Scientist: The binder covers a mostly helical surface of an archaeal 5'-deoxynucleotidase, where nonpolar side chains lie beside charged ones.

The target sequence is: MDLDAAMDRIKHLNRAGWVLAGHDAPESVAAHSWGMAVRCLQHCPEDLDLATVLSMALVHDLAEAVVGDITPHDGVDKAEKHAQERAAMASIAPQWLDLWDLYEAGDSPEAVFVKRMDSLDMAAQAVAYEAQGLIDGAPFVASAERRLAGTQWSTDS

The starting nanobody is: EVQLVESGGGVVQPGGSLRLSCAASGSTFRILIMYWYRQAAGIERELIATILSSGEAFYVDSVKGRFTISRDNSENTMYLQMNSLRAEDTGLYYCAALYLSIYTVRDYWGQGTLVTVSS

A model of the two together, with the target as the first chain:
């Protein structure tokens, strides 16, 4: 699958977590990636490289065009999920494979920050859907809280 | 908007105890995570304790076993029970909260309360 085809697919690919929660027409993977990128732009500390942060946000879920939005309920172990997604990224956009690897490793300040924005976006979306009566948002908010508690960003940045 | 107000700071001898409070007011929106930070003179703020909306709590190693964070969600108030205080615990103590609404996700900060541990 080339990059253009992958981009079209994620514009139409529903976030699997919302579908499993009973939402018939939730946000796409692309809509999530866009919302997360805007949060990154809004909150990026001055000491982080904004270009790296925004690039990570835009490409982080691009592999889902090939492998789909794998959730914990799918029973795929983390190493297998990572290997499938990496193979997809190498096919779709080999020029961004190093950036994707940096994001997935999660040990750079930029990757830590982007992963926090991913969790915040999920929590905000869950609250919005719950307010509309579309899902029970509590499990998603609890999951996001646990992720955020483990990866606090510096207040001095 | 959420406003956070700390109270309970003061002067205490080494080995003593102090209880800090952080009251959140203003908005009816959801406060997800609440935090305690401290800042000693000439040093950057450090996170010392975190509490989730569920009451689940996390601590840095330097305060584990001595400090206990708690929250009362019905009153939007967080507490920090500080026991076995040491001179190195001296500093400004800030509460912070991660606030979530349909349209806004942001941190709010209090003004800080001073804790002095001196013999």
């Amino acid at each position: 699958m080339d990059l253009d085809a992958a981009m079209d697919r994620i514009k139409h690919l529903n976030r699997a977590g919302w579908v499993l929660a009973g939402h018939d027409a939730p946000e796409s993977v692309a809509a999530h990636s866009w919302g997360m990128a805007v949060r990154c732009l809004q909150h990026c500390p001055e000491d982080l490289d904004l270009a790296t942060v925004l690039s990570m946000a835009l490409v982080h879920d691009l592999a889902e065009a090939v492998v789909g939005d794998i959730t914990p309920h799918d029973g795929v172990d983390k190493a297998e999920k990572h290997a499938q997604e990496r193979a997809a990224m190498a096919s779709i956009a080999p020029q961004w494979l190093d950036l994707w690897d940096l994001y997935e490793a999660g040990d750079s300040p930029e990757a830590v920050f982007v992963k926090r924005m991913d969790s915040l976006d999920m929590a905000a979306q869950a609250v919005a859907y719950e307010a509309q009566g579309l899902i029970d948002g509590a499990p998603f908010v609890a999951s996001a809280e646990r992720r955020l508690a483990g990866t606090q960003w510096s207040t001095d940045s | 908007e959420v406003q956070l107000v700390e109270s309970g700071g003061g002067v205490v001898q080494p080995g003593g105890s102090l209880r800090l409070s952080c009251a959140a007011s203003g908005s009816t929106f959801r406060i997800l995570i609440m935090y305690w930070y401290r800042q000693a003179a000439g040093i950057e703020r450090e996170l010392i304790a975190t509490i989730l909306s569920s009451g689940e709590a996390f601590y840095v190693d330097s305060v584990k076993g001595r400090f206990t964070i708690s929250r009362d969600n019905s009153e939007n108030t967080m507490y920090l029970q500080m026991n076995s205080l040491r001179a190195e615990d001296t500093g400004l103590y800030y509460c912070a909260a991660l606030y979530l609404s349909i349209y806004t996700v942001r941190d709010y900060w209090g003004q800080g309360t001073l804790v002095t541990v001196s013999s």

Numbering is sequential along each chain, not by an antibody scheme. How do the two meet?

Colleague: The binder's CDR1 and CDR2 loops gather around target Glu145 and Arg146, while CDR3 covers the stretch from target Leu120 to Ala131. All structures and binding effects here are computed predictions, not measurements. Each trial alters the binder and is compared with the baseline, the best design so far.

Scientist: What happens with Tyr35 to Ser plus Leu52 to Tyr?

Colleague: The predicted effect is negative. Originally, binder Tyr35 rests against target Gln152, and binder Leu52 against target Glu145 and Arg146. The variant has no reliable placement, and neither replacement can be blamed alone.

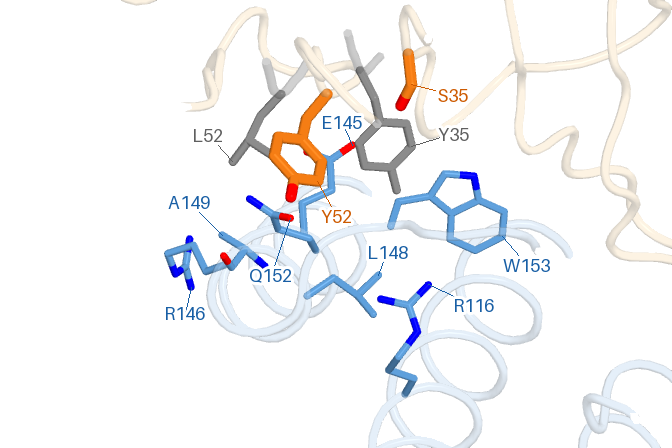
Tyr35 to Ser and Leu52 to Tyr near target Glu145, Arg146 and Gln152, with old side chains gray, new ones orange and target residues blue. Dashes in these pictures mark polar contacts in a single prediction; the discussion ignores those that don't recur across predictions.

Scientist: And Leu52 to Ile alone, in CDR2?

Colleague: Predicted binding is about unchanged, so the baseline stays. Isoleucine keeps the contact with target Glu145 and gives up Arg146 at no apparent cost.

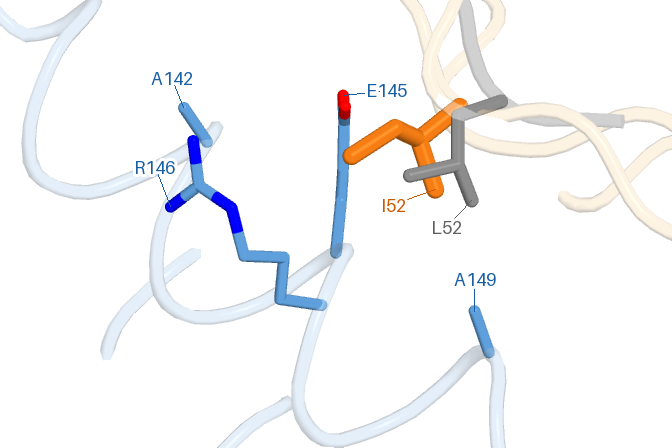
Leu52 to Ile beside target Glu145 and Arg146.

Scientist: What about Leu52 to Ile with Ser54 to Asn?

Colleague: That is a predicted gain, and both replacements enter the baseline. Binder Ser54 has no steady contact, whereas the longer asparagine grazes target Ala142 and Arg146. Since Ile52 alone is neutral, Asn54 seems to contribute, perhaps in partnership with it.

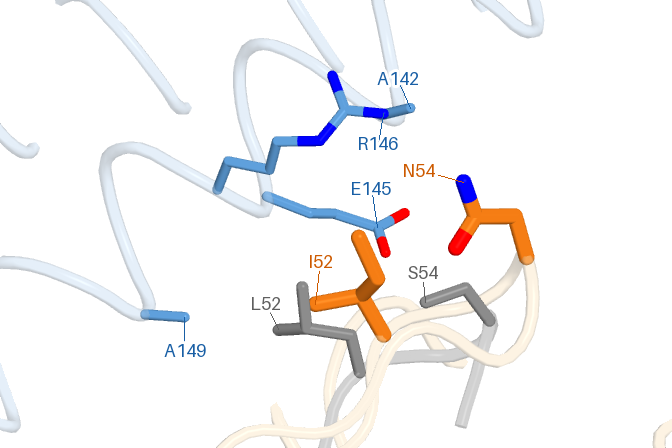
Leu52 to Ile and Ser54 to Asn near target Ala142, Glu145 and Arg146.

Scientist: How does Val105 to Ala fare, in CDR3?

Colleague: It is predicted to boost binding and is carried forward. Both residues make a backbone hydrogen bond to target His43 and lie against target Leu120, so the contacts do not explain the gain.

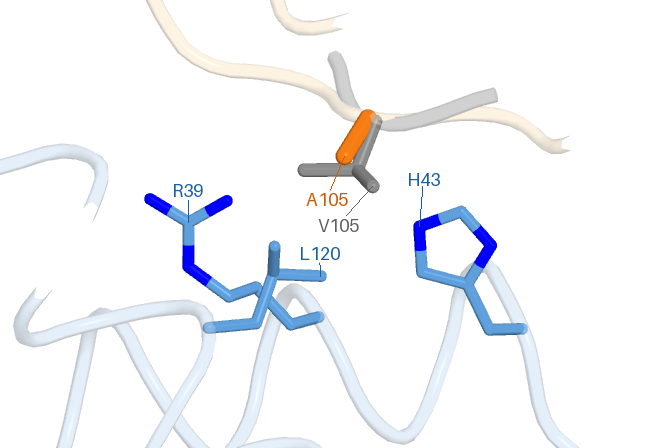
Val105 to Ala beside target His43 and Leu120.

Scientist: Thr50 to Val with Glu56 to Asp?

Colleague: A large predicted loss. In the baseline, binder Thr50 brushes target Ala149, and binder Glu56 forms a salt bridge with target Arg146. The shorter aspartate might not reach, but the variant's placement is uncertain and two things change at once.

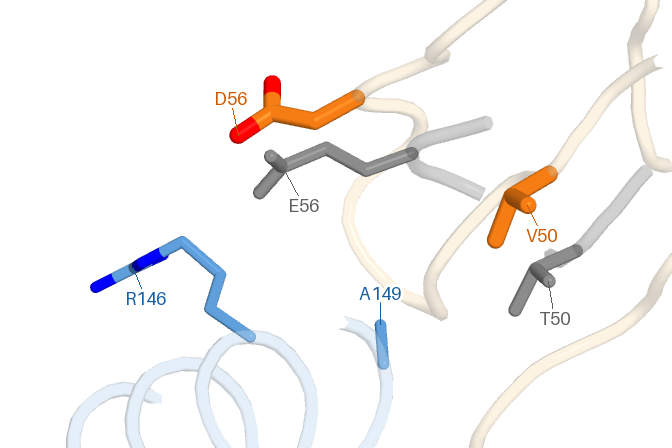
Thr50 to Val and Glu56 to Asp near target Arg146 and Ala149.

Scientist: What does Leu32 to Phe do in CDR1?

Colleague: It makes a far poorer predicted binder. The leucine sits against target Glu145, and no dependable binding arrangement emerges with phenylalanine. Its ring may be too bulky there.

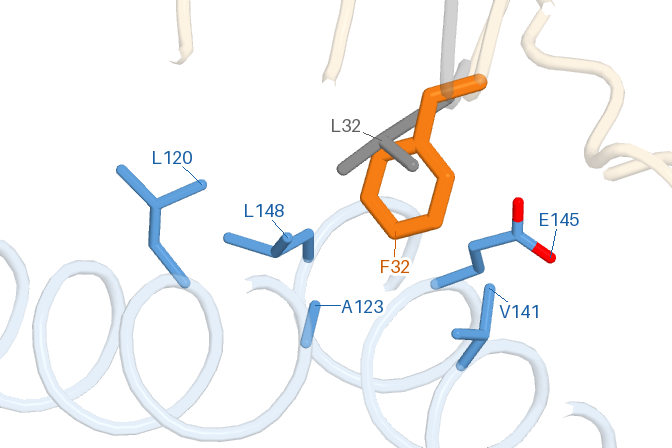
Leu32 to Phe near target Val141, Glu145 and Leu148.

Scientist: And Thr104 to Tyr, in CDR3?

Colleague: This is predicted to diminish binding. Threonine skims target Arg39 and Gln42, while tyrosine skims Arg39 and His43, so the ring adds little. Elsewhere, the binder's framework residue Leu47 loses contact with target Trp153.

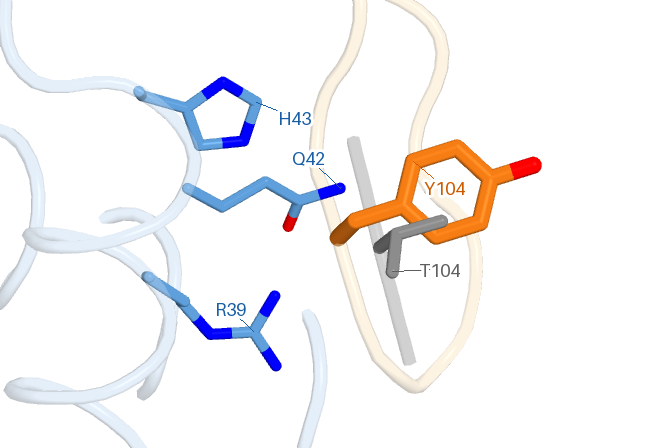
Thr104 to Tyr near target Arg39, Gln42 and His43.

Scientist: What if we take Ile52 to Leu, the starting residue?

Colleague: The predicted effect is negative. Yet leucine regains target Arg146, and binder Leu47 and Ile102 pick up target Gln152 and Ala128, respectively. With Asn54 and Ala105 present, isoleucine is preferred for reasons the contacts do not reveal.

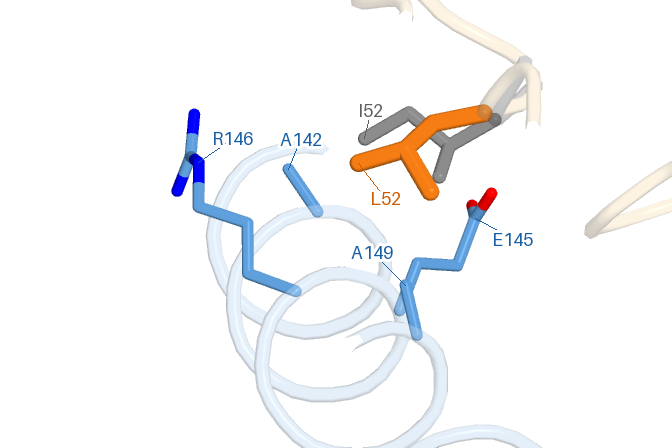
Ile52 to Leu beside target Glu145 and Arg146.

Scientist: How about Thr50 to Val by itself?

Colleague: It is a poorer predicted binder. Both residues only brush target Ala149, and binder Leu47 gains target Gln152. Valine has a similar shape, so threonine's hydroxyl may matter. The larger loss in the paired trial suggests that Glu56 to Asp adds its own cost.

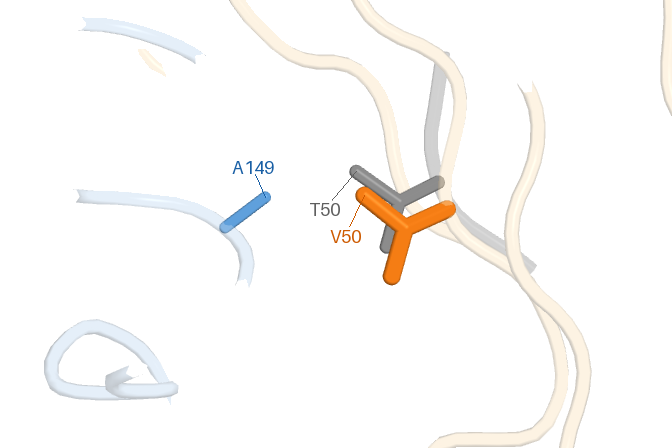
Thr50 to Val beside target Ala149.

Scientist: Tyr35 to Lys, in CDR1?

Colleague: The predicted effect is strongly negative. In this baseline the tyrosine both leans on target Trp153 and hydrogen-bonds to it. The variant cannot be placed with confidence, and a flexible, charged chain probably substitutes poorly for the ring.

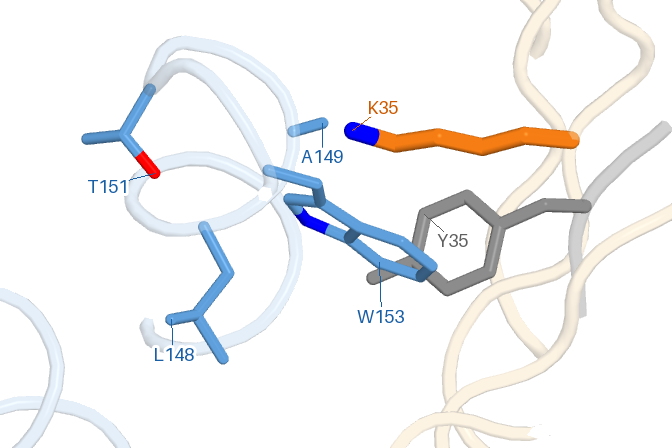
Tyr35 to Lys near target Leu148 and Trp153.

Scientist: What comes of Ile52 to Asn?

Colleague: A large predicted loss, with no trustworthy pose. Isoleucine lies against target Glu145, which has a nonpolar stem despite its charged tip. Polar asparagine may cover that stem poorly.

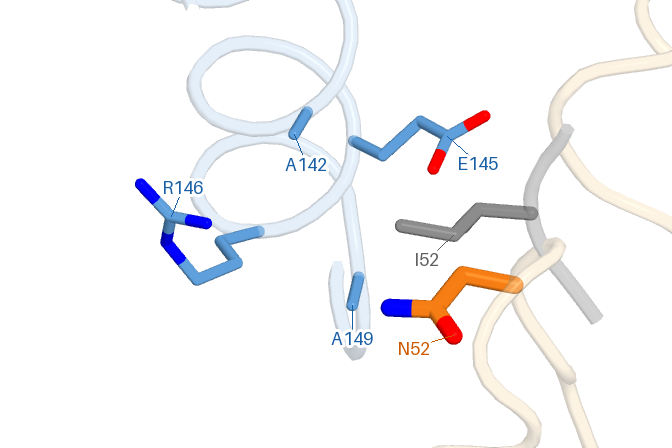
Ile52 to Asn near target Ala142 and Glu145.

Scientist: And Leu100 to Trp, in CDR3?

Colleague: It is predicted to diminish binding sharply. Leucine fits against target Ala124 and Val127, whereas tryptophan meets Leu120 and Ala123 and the binder shifts. Binder Tyr103 gains a backbone hydrogen bond to target Gln42, but binder Arg30 and Leu47 lose target Val127 and Trp153, respectively. The ring seems too large for this patch.

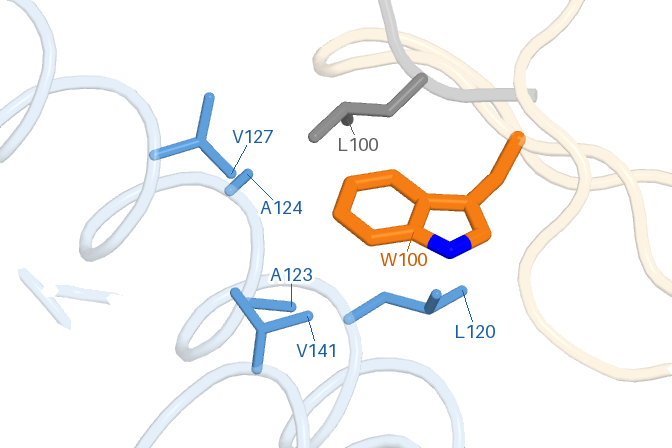
Leu100 to Trp among target Leu120, Ala123, Ala124 and Val127.

Scientist: What about Thr50 to Leu with Ser53 to Arg?

Colleague: That is a far poorer predicted binder, with no settled placement. Baseline Ser53 hydrogen-bonds to target Glu145 through both backbone and side chain. Arginine might disrupt that fit despite its complementary charge, or leucine might crowd target Ala149. This trial cannot separate them.

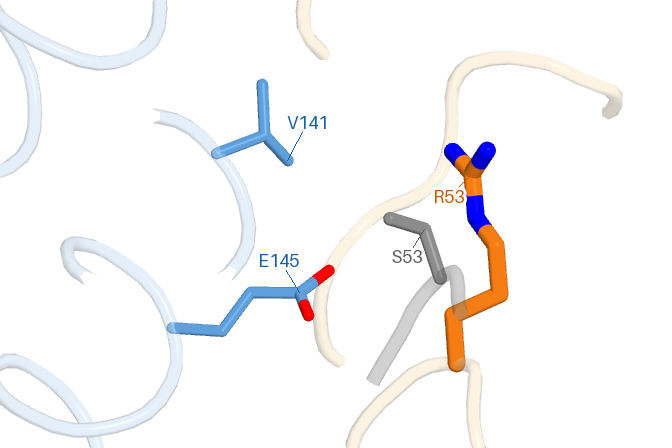
Ser53 to Arg near target Val141 and Glu145.

Scientist: Ile52 to Thr?

Colleague: The predicted loss is large. Threonine still meets target Glu145, but the binder moves, bringing its Leu32 onto target Val141 and its Ile102 onto target Val127 and Ala128. Threonine branches like isoleucine, so size and nonpolar character probably matter too.

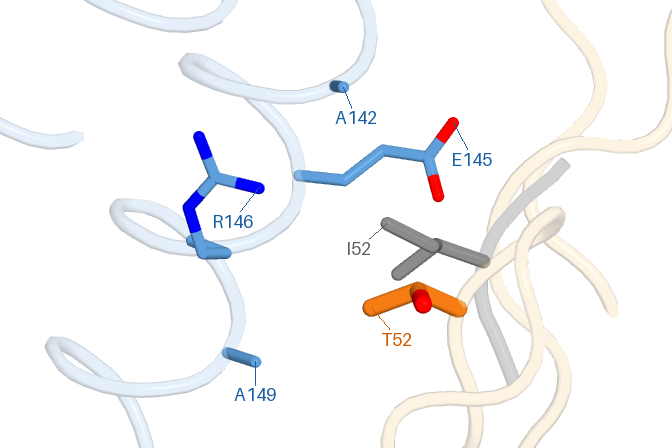
Ile52 to Thr beside target Glu145 and Arg146.

Scientist: How do Arg30 to Trp and Tyr35 to Arg fare together?

Colleague: Their predicted effect is strongly negative. Binder Trp30 keeps the contact with target Val127 but cannot retain the salt bridge to Glu130. Binder Arg35 still lies against target Trp153, but hydrogen-bonds instead to the backbone of target Leu148 and Thr151. The pose and surrounding contacts also change, so the cause is unresolved.

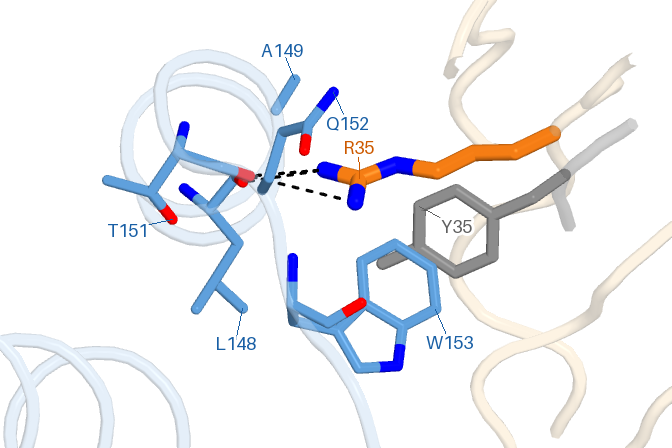
Tyr35 to Arg near target Leu148, Thr151 and Trp153.

Scientist: And Thr104 to Pro?

Colleague: It is a better predicted binder and becomes the baseline. Threonine's light contacts with target Arg39 and Gln42 vanish, and proline makes no steady ones. The binder repositions, its Ile33 gaining target Ala149 and its Leu98 gaining target Leu148. Meanwhile, its Arg30 loses the salt bridge to target Glu130, its Leu47 leaves target Trp153, and its Ala105 leaves target Leu120. Proline restricts the backbone, so it may act by shaping CDR3.

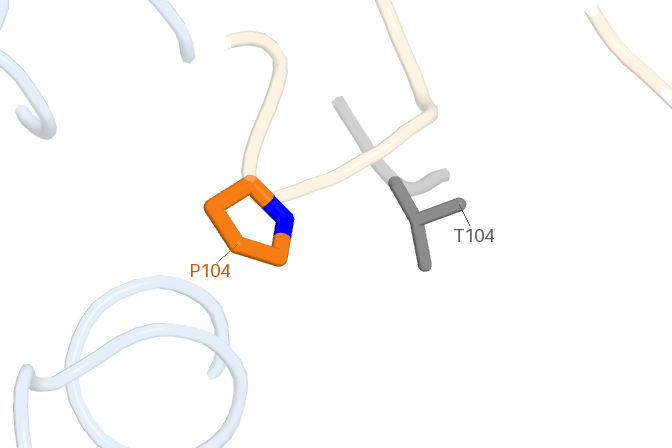
Thr104 to Pro, with the old binder laid onto the new pose and no target residue close enough to draw.

Scientist: What does Tyr35 to Val do?

Colleague: It is predicted to diminish binding greatly. The tyrosine still rests on target Trp153 in this baseline, while the variant has no reliable pose. Valine is probably too short to fill the ring's place.

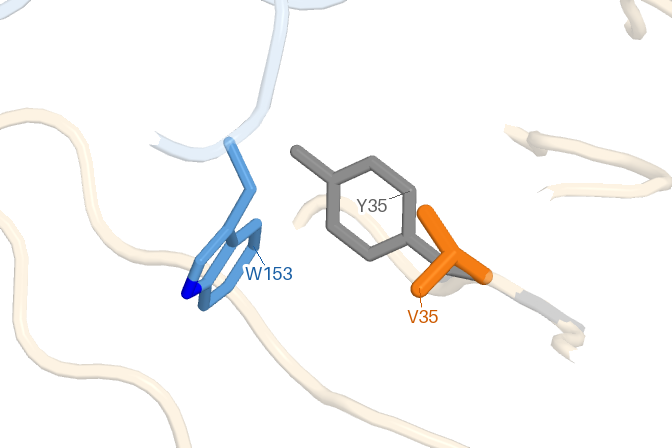
Tyr35 to Val near target Trp153, with the variant laid onto the earlier design's pose.

Scientist: And Ile52 to Leu with Leu98 to Ile?

Colleague: A predicted loss. Binder position 52 keeps target Glu145 but trades Ala142 for Arg146. Binder Leu98 sits against target Leu148, whereas isoleucine only grazes it and Arg116. New contacts with target Gln152 and Trp153 apparently do not compensate, and either replacement could be responsible.

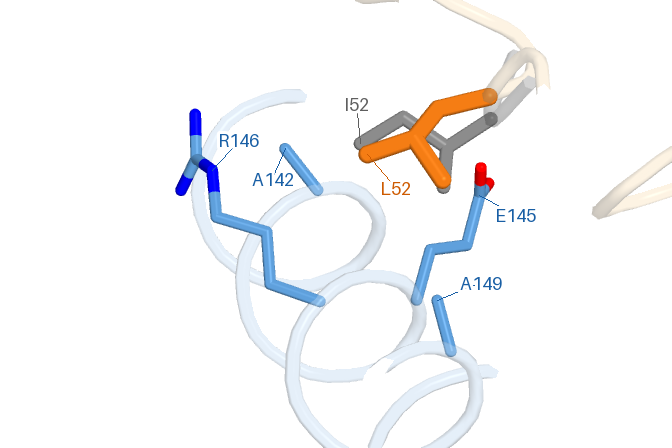
Ile52 to Leu near target Ala142, Glu145 and Arg146.

Scientist: Which design ranks highest overall?

Colleague: The one carrying Leu52 to Ile, Ser54 to Asn, Thr104 to Pro and Val105 to Ala. It is a far better predicted binder than the start, with moderate confidence in its modelled interface.

Its sequence is: EVQLVESGGGVVQPGGSLRLSCAASGSTFRILIMYWYRQAAGIERELIATIISNGEAFYVDSVKGRFTISRDNSENTMYLQMNSLRAEDTGLYYCAALYLSIYPARDYWGQGTLVTVSS

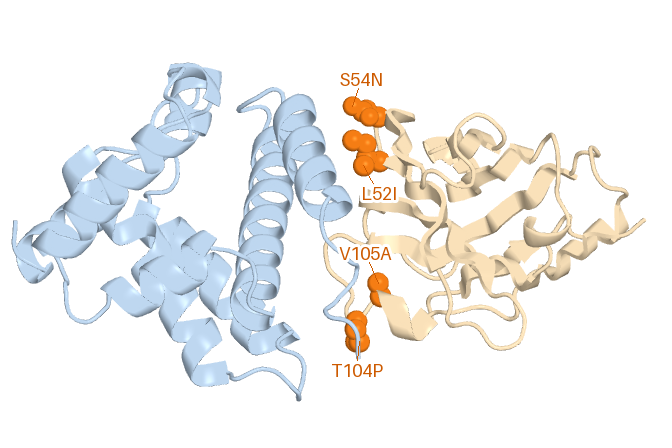
The whole final complex, with the target pale blue, the binder pale orange and side chains that differ from the start as orange spheres.

Scientist: So what does this target want from a binder?

Colleague: The predictions favor medium-sized nonpolar side chains along its helices: binder Leu32, Ile33 and Ile52 around target Glu145, binder Leu98 on target Leu148, and binder Leu100 over target Ala123, Ala124 and Val127. They also favor binder Tyr35 against target Trp153, binder Ser53 hydrogen-bonded to target Glu145, and binder Glu56 paired with target Arg146. In supporting binder positions, they prefer Thr50, Asn54, Pro104 and Ala105.

They disfavor bulky rings at binder positions 32 and 100, small polar residues at 52, and giving up the tyrosine at 35. Extra contacts alone do not ensure a predicted gain.